The starting design was an 84-residue, three-helix minibinder, set against a DUF3237 domain-containing protein from Sphingomonadales. Every structure and effect described here was predicted by computation, and none rests on measurement.

Target sequence: MTPFGQPPLFSLRVLVEAPAALDPASGGPVRLVRITGGTVSGGLSGAILPGGTDWQELGPDGAIGIEARYLLELDSGARVELQSRGLRGAGASGFWSSIWLRTADSAHAALNQAQYLGLGRKLDDCVAIDVFALPQL

Starting binder sequence: SVEEYYAGMSPEERREMMKMLEDITGSLEKFLESSARARRRMAGDPEARRRMRREADFHARQARMHLAILKRLKEELERLDRRS

This is the structural model for those sequences.
Amino acid sequence: MTPFGQPPLFSLRVLVEAPAALDPASGGPVRLVRITGGTVSGGLSGAILPGGTDWQELGPDGAIGIEARYLLELDSGARVELQSRGLRGAGASGFWSSIWLRTADSAHAALNQAQYLGLGRKLDDCVAIDVFALPQL
Amino acid sequence: SVEEYYAGMSPEERREMMKMLEDITGSLEKFLESSARARRRMAGDPEARRRMRREADFHARQARMHLAILKRLKEELERLDRRS
């Protein structure tokens, strides 16, 4: 699906470690997924810096709350903070998220003014995310 | 236009889009509720409280902007659905 008939502005391949659960026996109710790197391609191009996190919350029906935060470093050296909040349904590989971007780089200041959606897919070796701009009001 | 895009969707795609809008809107509403509760609980060092408040204000502003856009899109899709 391409929301609003538009291609993604950019795409991410987010490298992650296996989740570390608050209660290892149950795997929940909260778990930390560490982000170890990855790539940015498309309208933005660069890398994902290591050290980010996705704090996940397991719901009673098996759905997974996603709350991720990490830095992108673009080919120019500019840094962009990304925050993502979403929900992955029980057993689903795909999910939607609300994405917030913030940067101090003047060449990318427009990123601070827009709102974004992420279409994520959990793959064997990464989380692939296509990022789309929401229409401005 | 959103109307042209919606008209080109299959019924399955329309249901998926509406589900996505409902899920994200609900998630953001829960975030704002938690954020408001956390902001009320800020106490102690005035400098730390000002720093935490600035960050919380940024996150709340972003969530409200997202919600405004998503709620408008949801209303448009519901209006189009009633016409079909």

Binder helices 2 and 3 lay across the target's strands. From helix 2, M20 and I24 rested on target W96, L28 on S98, and F31 on R85 and W100. From helix 3, H59 hydrogen-bonded to target Q83, while H66 bonded to S98, Q115 and the backbone of Y116. In helix 1, Y5 lay along the target's N-terminal loop.

Each round swapped binder residues in the reference, the best design up to that point.

## Round 1: L28D and L70Y

The L28D/L70Y variant underperformed the reference in predicted binding. L28 in helix 2 had rested on target S98, and L70 in helix 3 on target L134. The variant could not be placed reliably, so its contacts were unknown. Aspartate is costly to shield from water and tyrosine needs more room than leucine, so either could have been responsible.

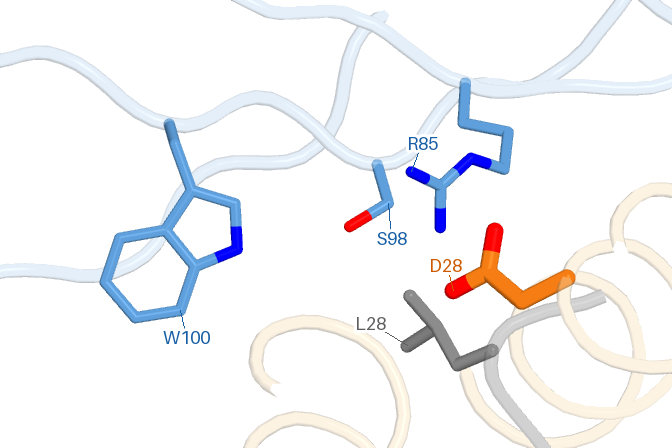
L28D near target R85, S98 and W100, with the old side chain gray, the new one orange and target residues blue. Dashes in these pictures mark polar contacts in a single prediction; only those that persist from model to model count as bonds in the text.

## Round 2: F31R and H66Q

F31R with H66Q weakened predicted binding and left the pose uncertain. Binder F31 had covered target R85 and W100, and an arginine there would bring like charges together. Binder H66 had combined hydrogen bonding with packing against target Q115 and L134. Glutamine can also hydrogen-bond, but may have lacked the ring's fit.

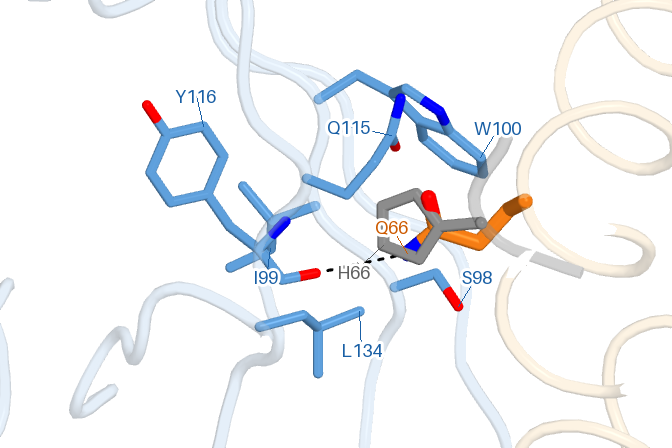
H66Q among target S98, Q115, Y116 and L134.

## Round 3: E13S and I69E

Modelled with the target, the E13S/I69E variant was seemingly a weaker binder, with no dependable placement. E13 in helix 2 had only grazed target M1, whereas I69 in helix 3 had packed against target Q115 and L134. A charge beside that leucine was the likelier cost, though neither swap was tried alone.

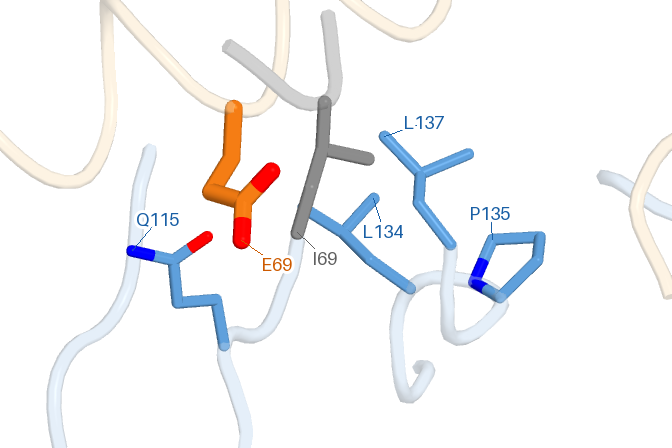
I69E beside target Q115, L134 and P135.

## Round 4: I24R and A68I

The I24R/A68I variant fell short of the reference in computed binding, and its position was unresolved. Binder I24 had lain against target W96, where a long, charged arginine may have fitted less snugly. A68 in helix 3 had made no lasting contact with the target.

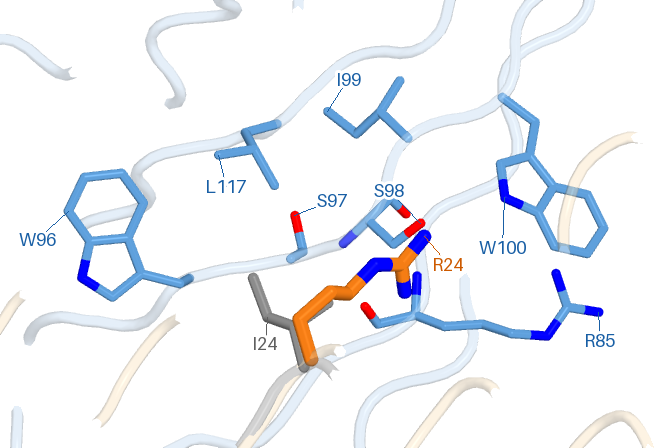
I24R, overlaid on the reference pose, near target W96, S98 and L117.

## Round 5: Y5G and H59W

Y5G with H59W had essentially no effect on predicted binding, and the reference stayed. Binder Y5 had run along target T2 to G5, and H59 had bonded to target Q83 and touched W100. Glycine removed one ring while tryptophan enlarged the other. Without a trustworthy pose, the contacts could not explain the tie.

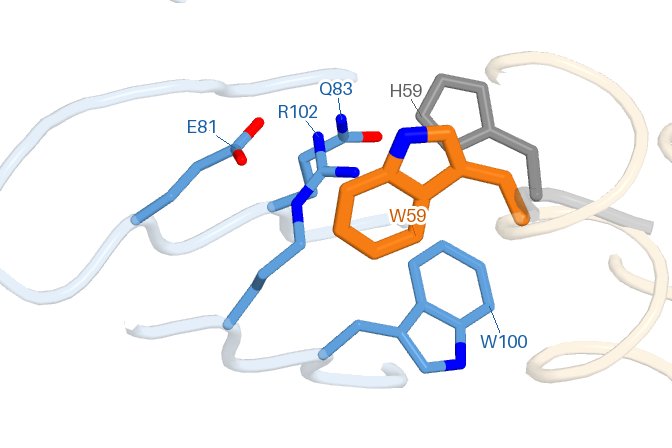
H59W beside target Q83, W100 and R102.

## Round 6: F58I and R72L

In the model, the F58I/R72L variant appeared to bind more weakly and found no clear pose. Both positions were in helix 3, F58 against target R102 and R72 against target L137. An aromatic face can pair favorably with arginine, an interaction that isoleucine may have forfeited.

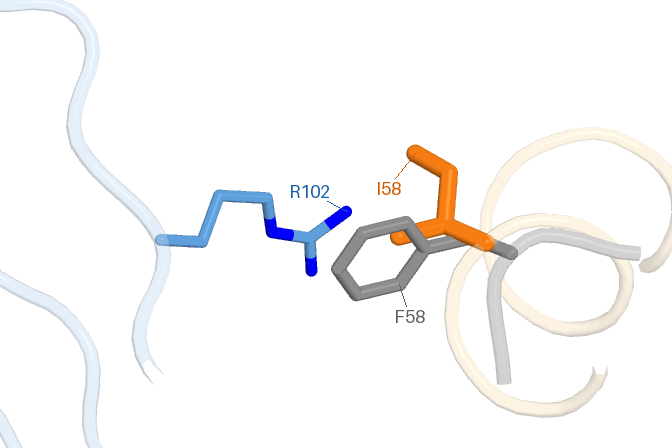
F58I, overlaid on the reference pose, beside target R102.

## Round 7: L28A and E55K

The L28A/E55K variant trailed the reference in expected binding and could not be positioned with confidence. Alanine shortened the binder side chain that had reached target S98. E55 in helix 3 had formed salt bridges with target R69 and R102, so lysine plausibly turned attraction into repulsion, despite the acidic target E81 nearby.

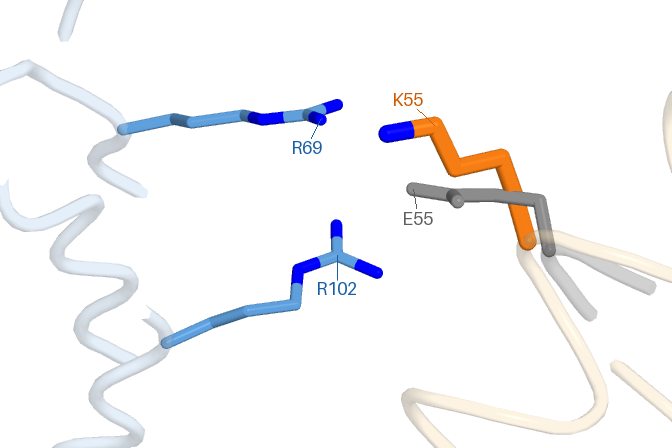
E55K, overlaid on the reference pose, facing target R69 and R102.

## Round 8: E16S and F58M

E16S with F58M lowered predicted affinity, again without a reliable pose. E16 in helix 2 had packed on target M1, which serine might not reach. Methionine kept binder position 58 nonpolar but, like isoleucine, offered target R102 no ring.

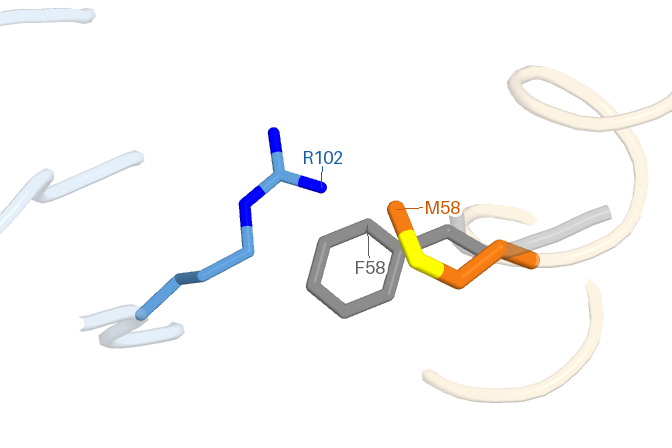
F58M beside target R102.

## Round 9: L28P and M65F

The modelled L28P/M65F variant looked like a weaker binder, and its placement was doubtful. Proline removed the leucine that had met target S98 and could also have kinked helix 2. In helix 3, a rigid ring replaced the flexible M65 that had lain against target Q115.

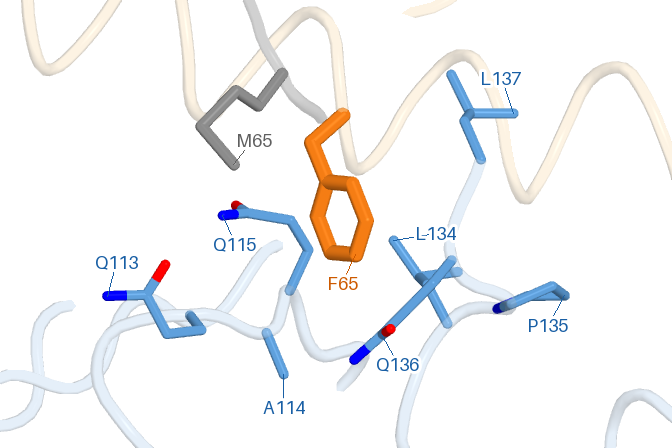
M65F, overlaid on the reference pose, near target Q115, L134 and L137.

## Round 10: S27Y and L70A

Predicted binding of the S27Y/L70A variant was poorer than that of the reference, with no firm pose. S27 in helix 2 had only brushed target R85, and tyrosine added considerable bulk. Alanine probably could not reach target L134 as binder L70 had. Both a larger and a smaller residue at 70 had now fared worse, each with a partner swap.

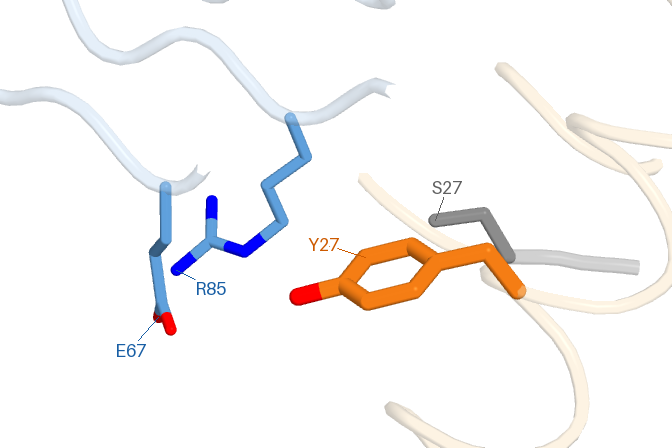
S27Y, overlaid on the reference pose, near target E67 and R85.

## Round 11: A68G and R72Y

A68G with R72Y reduced computed binding and left the complex ill defined. Binder A68 had no steady target partner, but glycine tends to loosen a helix. Tyrosine, like leucine earlier, removed the long, charged binder side chain that had met target L137.

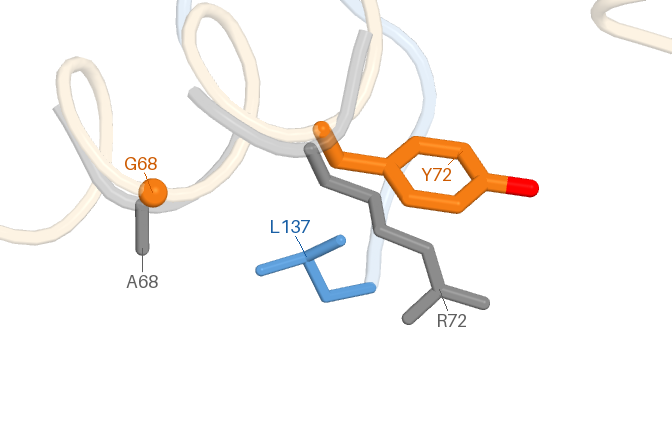
R72Y and A68G, overlaid on the reference pose, with target L137.

## Round 12: V2L and M17A

Modelled in the complex, the V2L/M17A variant was seemingly a far stronger binder, and it became the reference. In helix 1, V2 had made no steady contact, whereas L2 lightly touched target P3, F4 and G5. In helix 2, M17 had only skimmed target M1, whereas A17 packed on P3.

The pose also shifted. Binder Y6 now packed on target P3 and hydrogen-bonded to its backbone, and E13 settled against target M1. Binder Y5 lost its packing on P3 and F4, and M20 left target L117. The small alanine may have made room for the target's N-terminal loop, although the gain belonged to the two swaps jointly.

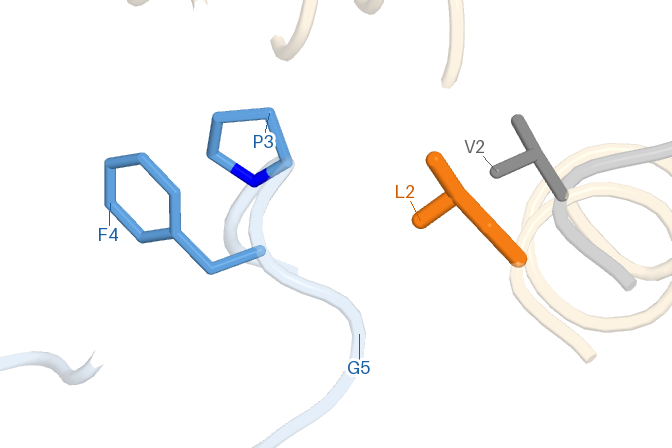
V2L beside target P3, F4 and G5, with the earlier binder overlaid on the variant's pose.

## Round 13: F58L and L70R

The F58L/L70R variant fell far below the new reference in predicted binding and had no credible pose. After the shift, binder F58 had rested on target W100, and L70 had been just within reach of target F4 and L117. The swaps removed a ring-to-ring contact and put a charge beside nonpolar residues, both plausible costs.

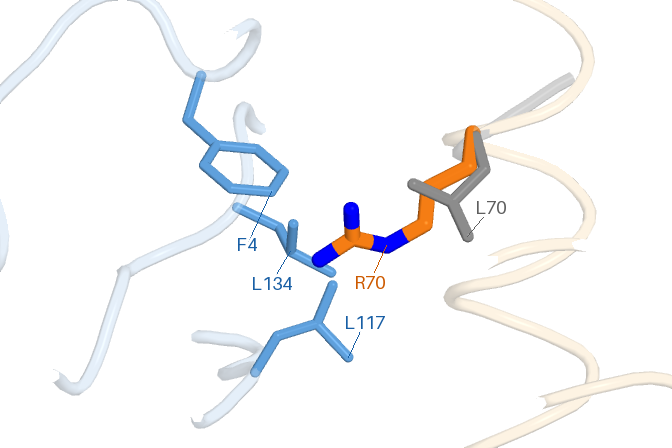
L70R, overlaid on the reference pose, near target F4, L117 and L134.

## Round 14: A38V and F58N

A38V with F58N sharply weakened predicted binding, leaving the placement uncertain. A38 in helix 2 had made slight contact with target E57, and valine suits a helix less well. Small, polar asparagine was unlikely to cover target W100 as binder F58 had. Every replacement of F58 had accompanied a loss, suggesting that the ring mattered, though none was tested singly.

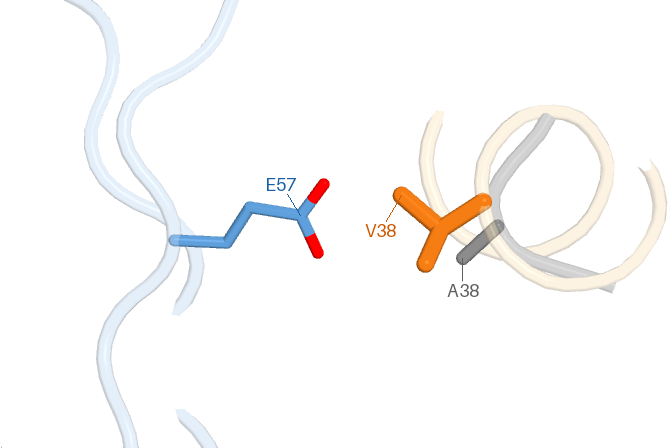
A38V, overlaid on the reference pose, beside target E57.

## Round 15: Q62L and L73M

The Q62L/L73M variant appeared in the model to be a stronger binder and became the reference. Both swaps lay in helix 3. Q62 had hydrogen-bonded to target Q115, whereas L62 packed on target W100. M73 kept the leucine's contacts with target F4 and P135 and also reached P3, while binder I69 gained contact with P135. Together, the added nonpolar packing apparently outweighed the lost hydrogen bond.

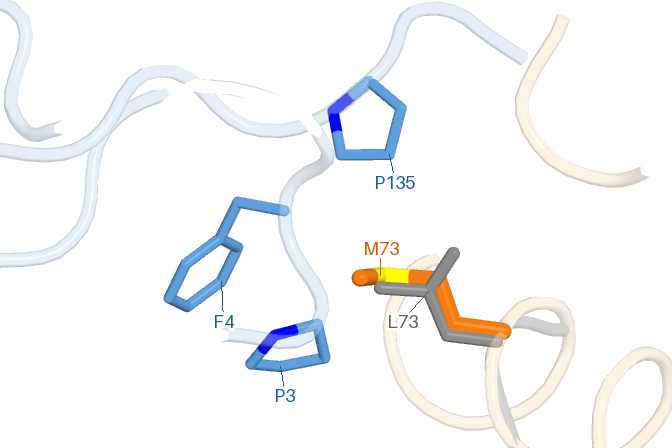
L73M among target P3, F4 and P135.

## Round 16: D23E and M73F

The D23E/M73F variant lagged far behind the reference in computed binding, and its pose was unreliable. D23 in helix 2 had scarcely touched target W96, and glutamate extended its charge outward. Binder M73 had fitted among target P3, F4 and P135, a space that had also accepted leucine but may not have suited a broad, stiff ring.

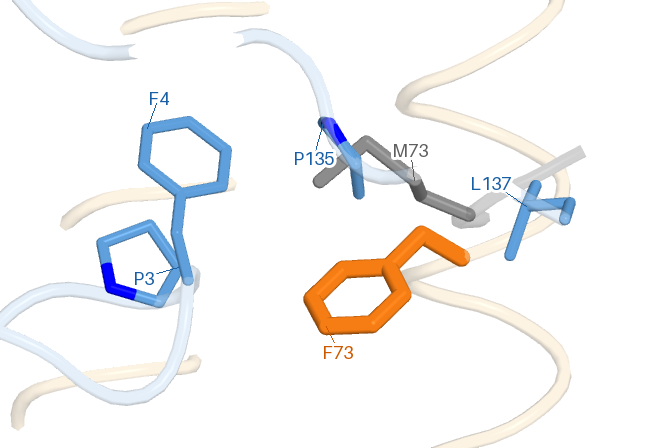
M73F among target P3, F4, P135 and L137.

## Round 17: A17P and E55Q

A17P with E55Q greatly weakened predicted binding, and no convincing pose emerged. Proline could have distorted helix 2 just where A17 met target P3. Binder E55, by then paired with target R85, lost the charge needed for that salt bridge. Either change could have accounted for the decline.

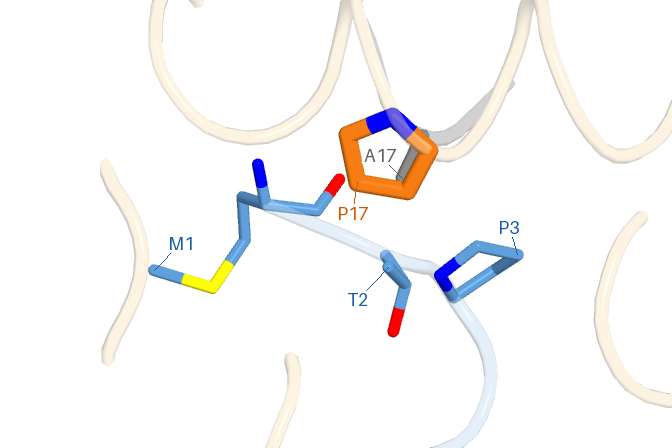
A17P, overlaid on the reference pose, beside target M1, T2 and P3.

## The resulting design

The best design came from round 15 and carried V2L, M17A, Q62L and L73M. It was predicted to bind far better than the starting design, with a confidently modelled interface.

Final binder sequence: SLEEYYAGMSPEERREAMKMLEDITGSLEKFLESSARARRRMAGDPEARRRMRREADFHARLARMHLAILKRMKEELERLDRRS

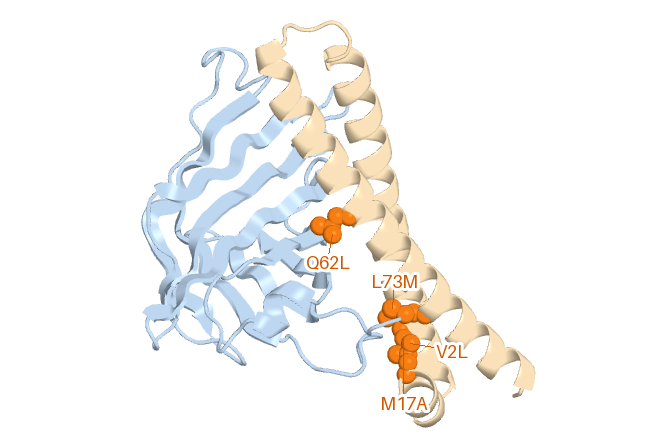
The whole final complex, with the target pale blue, the binder pale orange and the side chains that differ from the start as orange spheres.

## What the target wants

The predictions favored close, largely nonpolar packing around the target's N-terminal loop. Target P3 was surrounded by binder Y6, A17, M20, L21 and M73, with Y6 also bonding to its backbone. The preferred combination had a small residue at 17, a flexible nonpolar one at 73, and leucine at 2, which finally lay against target P135.

Across the strands, the models favored hydrophobic cover for the target's tryptophans: binder M20 and I24 on W96, and an aromatic F58 with an aliphatic L62 on W100. Binder F31 covered target R85 and G86, and I69 met target L134 and P135. Polar anchors completed the interface. Binder H66 bonded to target S98 and Q115, H59 to Q83, and R72 to the backbone of L137, while binder E55 and R41 formed salt bridges with target R85 and E57, respectively.

The predictions argued against charges at binder positions 24, 28, 31, 69 and 70, proline within helix 2, a rigid ring at 73, and loss of the ring at 58 or the acid at 55. Because every swap came with a partner, these preferences remained inferences about individual positions.